The target is a thioredoxin domain-containing protein from Bacillales.

Target sequence: MQAPQFQLKEMSSGVEWSLEQLKGKPVLLTFWASWCPDSSADLVQKNRFYEQMNVDSPLQFVTINVTGRERREEDPEMYVENNNYRFPVLQDEGVDTYRRYKCEGVPSTFIIDEQGDIVAQYGDKASFIDIMQSLQKVNSI

Starting antibody Fv, numbered sequentially along each chain: VH: EVTLKESGPALVKPTQTLTLTCTFSGFSVTNFVFQMGWIRQPPGKALEWLANINYADRKDYNPSLKNRLTISKDTSKNQVVLTMTNMDPVDTATYYCARLIYGIPPVWGQGTMVTVSS VL: DIQMTQSPSSLSASVGDRVTITCLASEDIDGELAWYQQKPGKAPKLLIYAADDLHSGVPSRFSGSGSGTDYTLTISSLQPEDFATYYCQQYYALPYTFGGGTKVEIK

Predicted complex (target, then binder):
Amino acid sequence: MQAPQFQLKEMSSGVEWSLEQLKGKPVLLTFWASWCPDSSADLVQKNRFYEQMNVDSPLQFVTINVTGRERREEDPEMYVENNNYRFPVLQDEGVDTYRRYKCEGVPSTFIIDEQGDIVAQYGDKASFIDIMQSLQKVNSI
Amino acid sequence: EVTLKESGPALVKPTQTLTLTCTFSGFSVTNFVFQMGWIRQPPGKALEWLANINYADRKDYNPSLKNRLTISKDTSKNQVVLTMTNMDPVDTATYYCARLIYGIPPVWGQGTMVTVSS
Amino acid sequence: DIQMTQSPSSLSASVGDRVTITCLASEDIDGELAWYQQKPGKAPKLLIYAADDLHSGVPSRFSGSGSGTDYTLTISSLQPEDFATYYCQQYYALPYTFGGGTKVEIK
């Protein structure tokens, strides 16, 4: 199933990112909200993985903050700063991208292959190790 | 399904070089999240981490075994190889290969027992 | 190297008992701790990672807790298949190190 398109601003740089420009590379996409304990536990693990990724890795590690689910406009930026997260953060347009991906809550994780197809998705109960094992499958097909 | 199997000699004499091979299936050495490692366990003792290798050929070694370990991978055979020089009776252990996720081995081989004696 | 000290080294328990095993790190490991179960002649099996995250397929009677230097594995109601040796492991810093193990025996 083709992953829904997006064109969203990256939080720290203000530069727009699109799924189309990521085409040809695998994408690990995570939707999150700053207030959610499950999102926080998930992002700690994913940030550690991100920081250890080889600079030559083809994987595009991308997150989307669901701005329409945030309580205060400044909360996501403060949250990222306080936790020293280094991964890219794209800002949803309210809940638009969240809804188009049919997320059932946060965190939600999608693995998108080089052709732009969703090959796996995970809700808030998925373990980090299960998600990483699915990444091992993307490149071998 | 991921499978791992260690192979190598069961008996090694002191000073010899041990070569162990881990043959795996269900994933590829070229996969960008590929990481494998070796862990040993002397009889009745704790586990000891030995070495890791990832898809980009980054290698990490236990410094306590300084200059004795070499880890490599063979992309054509789906194998990871550990070489350990100057074996001593204290190196008698069960040697495991394992698939690693950020230093955590969720999948282990069954292990191979290596005895070092005259 | 970060030393991992497990206690007790062994314990005897009955089916249905609550069992608690502790693991003390020589320095703060920021929750990067895993627990393993090992039965004689078998490879270890991952139970818990990130101090409190249960690995897929592991029964919910297993739980982990702790932070900083102090970590705990709890089995809420011991089952016959839980008699084994349990190890903790830190993966915060190389070299990765394991605790000395806790043998859980039938009484």

All structures and binding effects described here are computed predictions, not experimental measurements.

The first variant swaps heavy-chain asparagine 31 to leucine and light-chain tyrosine 49 to threonine. The predicted verdict is a loss. In the starting design, Asn31 hydrogen-bonds to the backbone of target Gln136, while Tyr49 bonds to the backbone of target Phe128 and rests against Ser127 and Ile129. The variant cannot be placed reliably on the target, and losing either bond could be responsible. The start remains the working design.

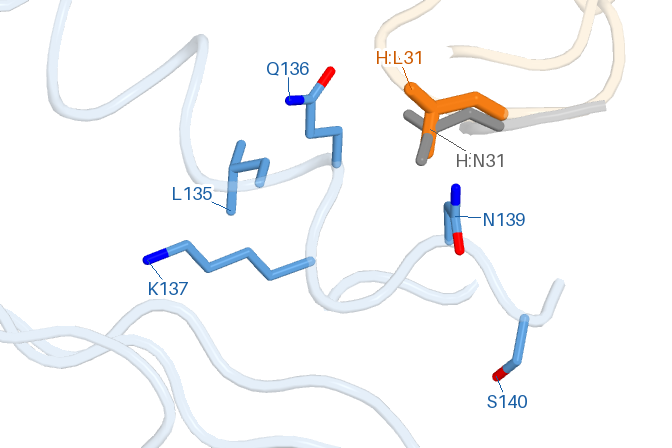
Heavy-chain asparagine 31 (gray) to leucine (orange), with target residues including Gln136 and Asn139 in blue. Each close-up shows one of several predicted models, with close polar atoms joined by dashes; the text counts only contacts that most of the models share.

Two swaps are made in the light chain: glycine 31 to aspartate and tyrosine 92 to histidine. The predicted outcome for binding is an improvement. Neither position contacts the target steadily before or after, so their contacts do not explain the gain. Elsewhere, heavy-chain Phe27 meets target Gln136, and heavy-chain Tyr55 loses its packing against target Ser57. Both swaps enter the working design.

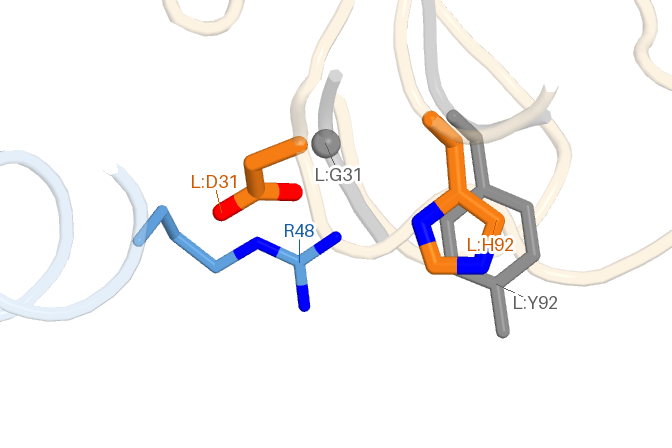
Light-chain glycine 31 to aspartate and tyrosine 92 to histidine, with target Arg48.

Following swaps of heavy-chain asparagine 31 to glutamine and tyrosine 102 to arginine, the target is expected to be bound far less well than by the working design. Asn31 bonds to the target backbone at Gln136 and Val138, and Tyr102 lies against target Arg48, Phe49, Gln52 and Phe128. No dependable pose emerges. Arginine may be repelled by Arg48, or glutamine may overreach the backbone bonds. Neither is kept.

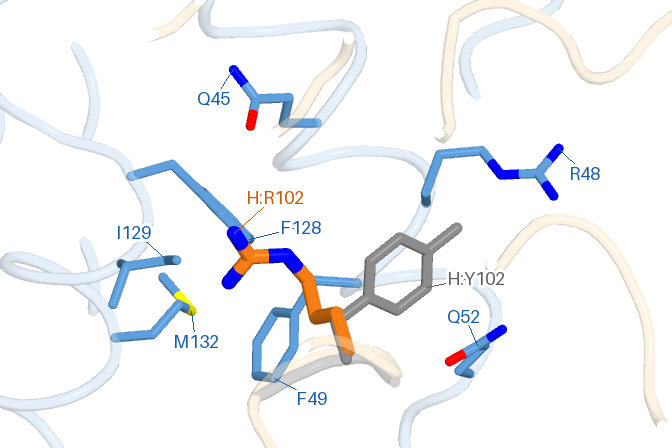
Heavy-chain tyrosine 102 to arginine, laid onto the earlier pose, with target Arg48, Phe49, Gln52 and Phe128.

The variant with heavy-chain asparagine 54 to arginine and light-chain aspartate 53 to lysine is predicted to perform on par with the working design. The heavy-chain position shifts from grazing target Asn54 to grazing Gln52. The light-chain position trades a hydrogen bond to target Gln45 for a faint contact with Ala41, suggesting that this bond is dispensable. The working design stands.

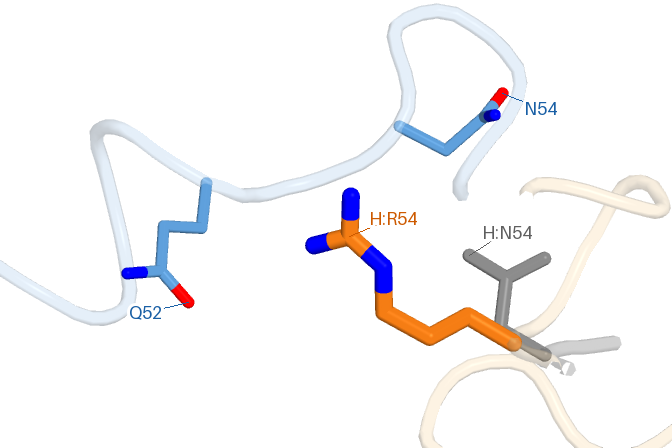
Heavy-chain asparagine 54 to arginine, with target Gln52 and Asn54.

When heavy-chain phenylalanine 32 to asparagine and light-chain alanine 50 to serine are introduced, predicted binding declines sharply. Phe32, in CDR-H1, covers a largely nonpolar target patch that includes Pro26, Pro58, Leu59, Leu135 and Val138, whereas Ala50 only brushes target Gln45. The variant's placement is uncertain, but a small amide facing that patch is the likelier cause. Both swaps are dropped.

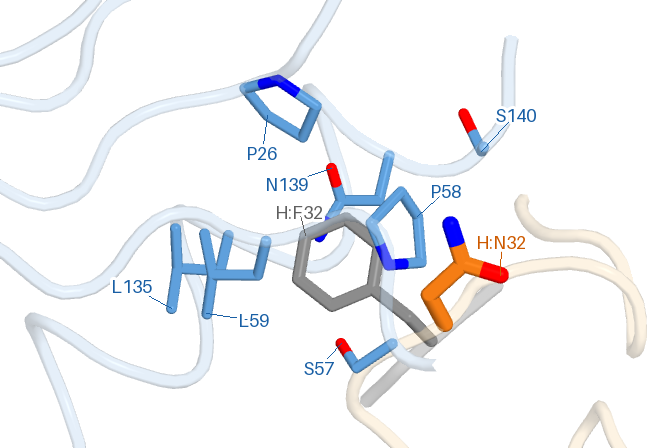
Heavy-chain phenylalanine 32 to asparagine, with target Pro26, Pro58, Leu59 and Leu135.

When heavy-chain asparagine 31 to isoleucine and isoleucine 104 to valine are applied, binding is expected to weaken greatly. An isoleucine side chain cannot reproduce the bonds from Asn31 to the target backbone, and valine shortens a residue that only just reaches target Ile129. Without a reliable pose, the cause remains open, and neither swap is retained.

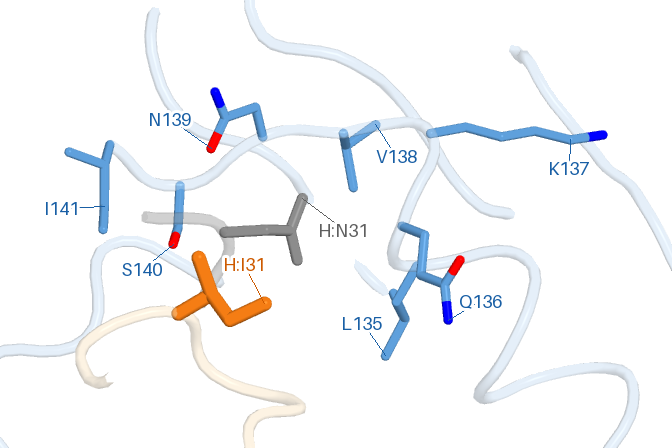
Heavy-chain asparagine 31 to isoleucine, with target Leu135 through Ile141.

The next variant swaps heavy-chain glutamine 35 to leucine and tyrosine 102 to leucine. The computed verdict is a gain. Position 35 has no steady target contact in either form. Leu102, in CDR-H3, keeps the tyrosine's target partners, Arg48, Phe49, Gln52 and Phe128, and may fit better against the two aromatic rings. Heavy-chain Val33 also reaches target Phe49, and heavy-chain Asn54 bonds to target Asn54. The credit cannot be divided, and both swaps are carried forward.

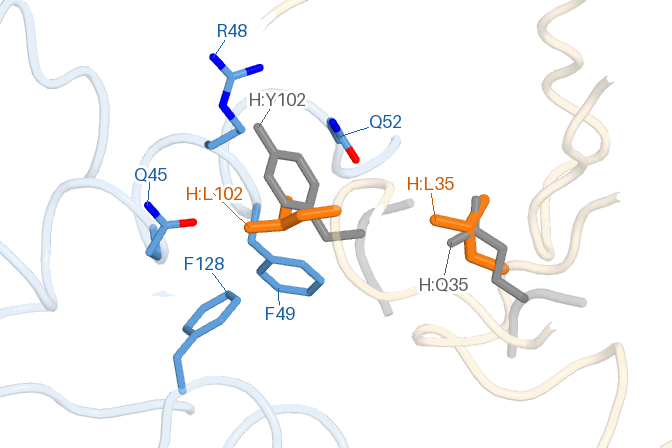
Heavy-chain tyrosine 102 to leucine and glutamine 35 to leucine, with target Arg48, Phe49, Gln52 and Phe128.

Two swaps are made in the heavy chain: phenylalanine 32 to isoleucine and alanine 56 to aspartate. Predicted binding is essentially unchanged. Ile32 still covers target Pro26, Pro58 and Leu59, suggesting that this patch needs nonpolar bulk more than a ring. Asp56 gains a hydrogen bond to target Asn54 while heavy-chain Asn54 loses its own, so the effects may cancel. Neither swap is adopted.

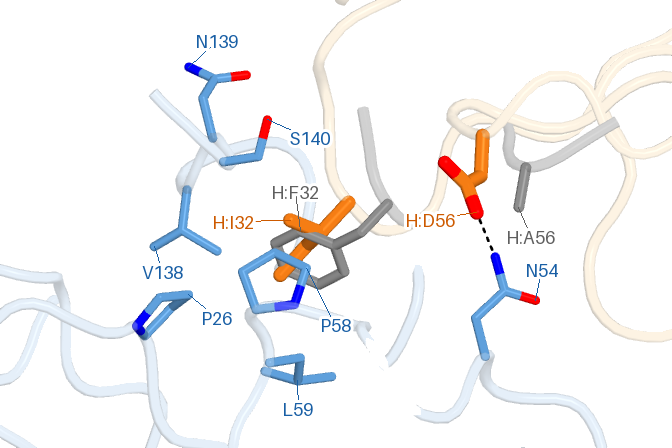
Heavy-chain phenylalanine 32 to isoleucine and alanine 56 to aspartate, with target Pro26, Asn54, Pro58 and Leu59.

Following swaps of heavy-chain leucine 102 to glutamate and light-chain histidine 55 to valine, the target is predicted to be bound much more weakly. In the working design, Leu102 sits against target Phe49 and Phe128, and His55 against target Ile129. The variant has no trustworthy placement. Burying a carboxylate beside two phenylalanines is probably costly even with target Arg48 nearby, though losing the histidine may contribute. Both swaps are discarded.

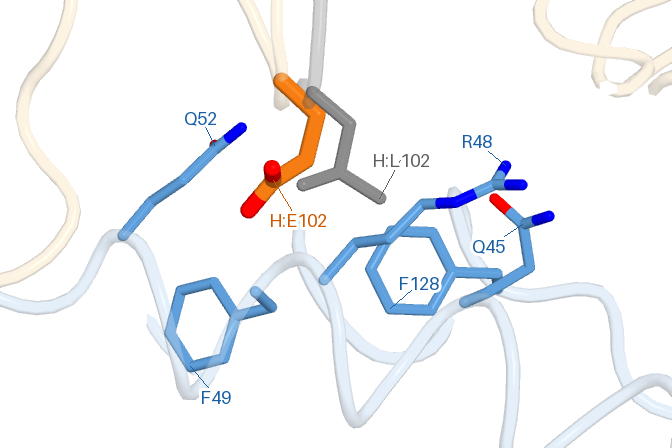
Heavy-chain leucine 102 to glutamate, with target Arg48, Phe49, Gln52 and Phe128.

The variant with heavy-chain proline 106 to leucine and valine 107 to glutamate is computed to perform about as well as the working design. Leu106 keeps the contact with target Ile129 and extends to Gln133, which also gains a hydrogen bond with heavy-chain Glu107. However, heavy-chain Ile101 loses contact with Ile129, possibly offsetting these additions. The working design is unchanged.

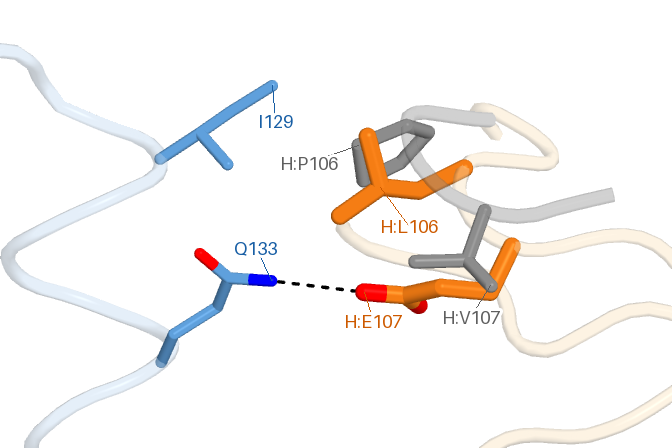
Heavy-chain proline 106 to leucine and valine 107 to glutamate, with target Ile129 and Gln133.

When heavy-chain asparagine 31 to serine and phenylalanine 32 to isoleucine are introduced, modelled binding holds steady. Asn31 only skims the target in the current working design, whereas Ser31 hydrogen-bonds to the backbone of target Gln136 and, through its own backbone, to Asn139. Ile32 again covers the nonpolar patch and adds a backbone bond with target Val138. The extra bonds bring no evident benefit, and the swaps are set aside.

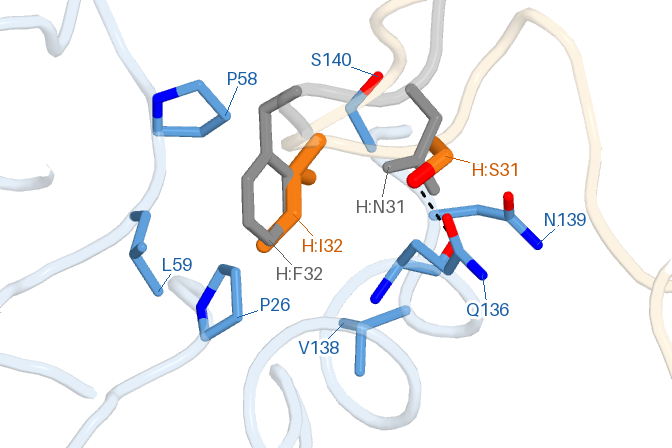
Heavy-chain phenylalanine 32 to isoleucine and asparagine 31 to serine, with target Pro58, Gln136, Val138 and Asn139.

When heavy-chain isoleucine 101 to valine and leucine 102 to tyrosine are applied, the hold on the target is expected to weaken greatly. Val101 keeps target Ile129 and Met132 but no longer reaches Phe128. Tyr102 engages only target Gln52, giving up Arg48, Phe49 and Phe128. Tyrosine reached those residues in an earlier design, so the loss may reflect its altered neighbors as much as its own shape. Neither swap is kept.

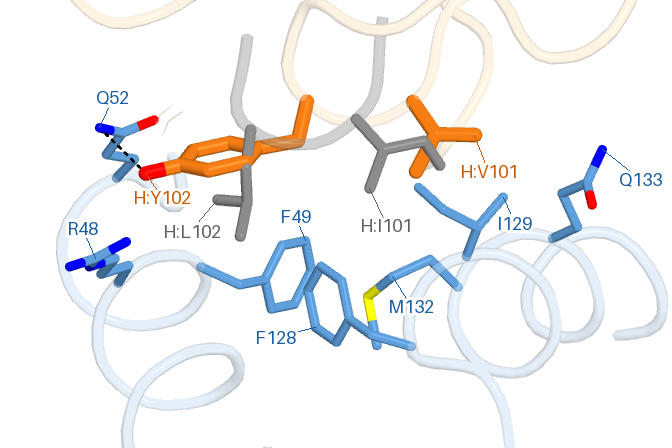
Heavy-chain leucine 102 to tyrosine and isoleucine 101 to valine, with target Phe49, Gln52, Phe128 and Met132.

Another variant swaps heavy-chain methionine 36 to alanine and light-chain tyrosine 91 to leucine. The predicted verdict is a gain. Met36 has no steady target contact, Tyr91 merely grazes target Gln45 and Arg48, and neither replacement contacts the target steadily. The contacts do not account for the result, although smaller side chains might let the binding loops settle differently. Both swaps join the working design.

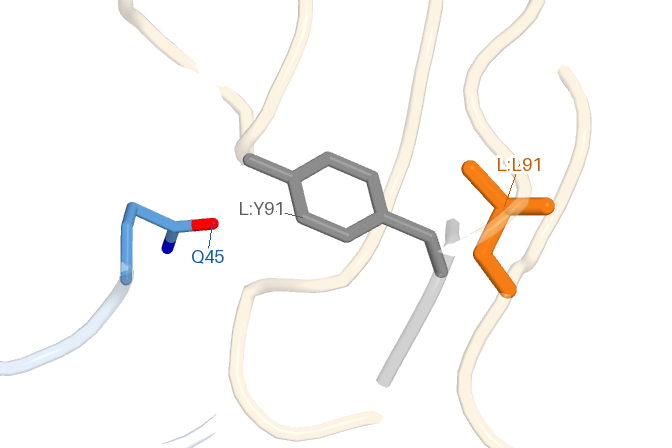
Light-chain tyrosine 91 to leucine, with target Gln45.

Two swaps are made in the light chain: tyrosine 49 to tryptophan and serine 56 to glutamate. The modelled outcome for binding is a decline. Trp49 lies against target Gln45, Phe128 and Ile129 but lacks the tyrosine's bond to the Phe128 backbone. Glu56 replaces a hydrogen bond to target Asp130 with a nearby like charge. Either could explain the decline, and both are dropped.

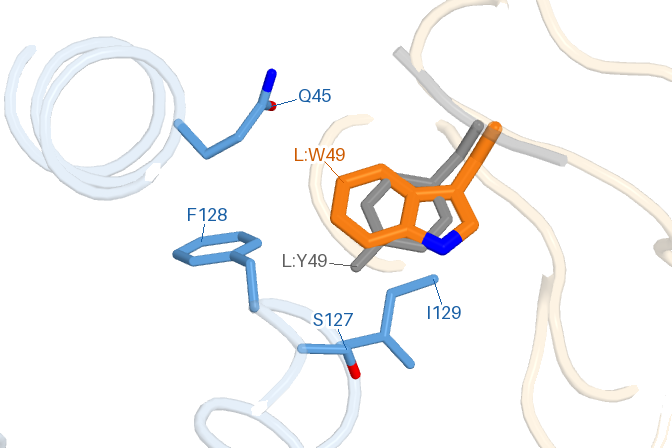
Light-chain tyrosine 49 to tryptophan, with target Gln45, Ser127, Phe128 and Ile129.

The variant with heavy-chain phenylalanine 32 to isoleucine and arginine 58 to glutamate is predicted to perform on par with the working design. Ile32 retains target Pro26, Pro58 and Leu59 but not Val138 or Asn139. Glu58 bonds to target Asn54, which Arg58 only brushed, while heavy-chain Asn54 again loses its bond. This looks like an even exchange, and the working design stands.

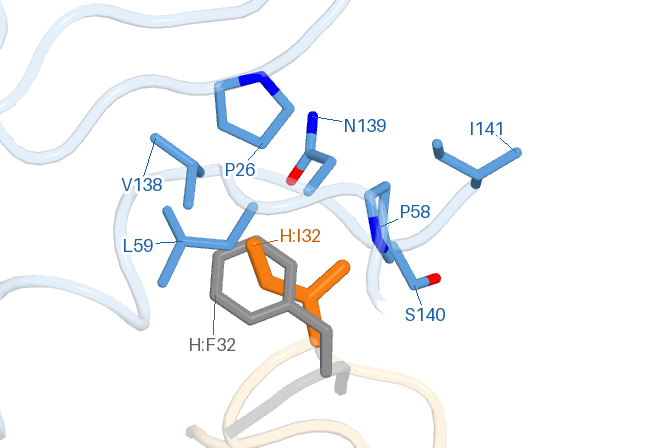
Heavy-chain phenylalanine 32 to isoleucine, with target Pro26, Pro58, Leu59 and Val138.

The best design overall carries heavy-chain Leu35, Ala36 and Leu102 with light-chain Asp31, Leu91 and His92. It is predicted to bind far better than the start, and its interface is modelled with confidence.

Final sequence: VH: EVTLKESGPALVKPTQTLTLTCTFSGFSVTNFVFLAGWIRQPPGKALEWLANINYADRKDYNPSLKNRLTISKDTSKNQVVLTMTNMDPVDTATYYCARLILGIPPVWGQGTMVTVSS VL: DIQMTQSPSSLSASVGDRVTITCLASEDIDDELAWYQQKPGKAPKLLIYAADDLHSGVPSRFSGSGSGTDYTLTISSLQPEDFATYYCQQLHALPYTFGGGTKVEIK

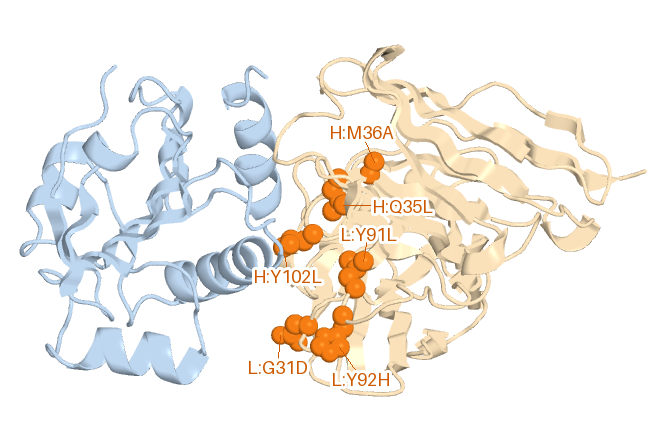
The final complex, with the target pale blue, the binder pale orange and side chains that differ from the start as orange spheres.

The predictions favor nonpolar side chains on two target surfaces. Heavy-chain Ile101 and Leu102 cover the helical face around target Phe49, Phe128, Ile129 and Met132. Heavy-chain position 32, as phenylalanine or isoleucine, covers target Pro26, Pro58 and Leu59.

Around these surfaces, the favored contacts are polar. Asparagine or serine at heavy-chain 31, along with heavy-chain Arg99, engages target Gln136. Light-chain Tyr49 bonds to the backbone of target Phe128, light-chain Ser56 bonds to target Asp130, and light-chain Asp30 and Glu32 form salt bridges with target Arg48. Extra peripheral hydrogen bonds do not reliably help, whereas every improved variant includes a swap with no steady target contact.

Because all swaps come in pairs, the cautions are inferences. The predictions disfavor a charge at heavy-chain 102, valine at 101 combined with tyrosine at 102, a small polar residue at heavy-chain 32, and a longer or nonpolar one at heavy-chain 31. In the light chain, they favor keeping Tyr49 and avoiding an acidic side chain beside target Asp130.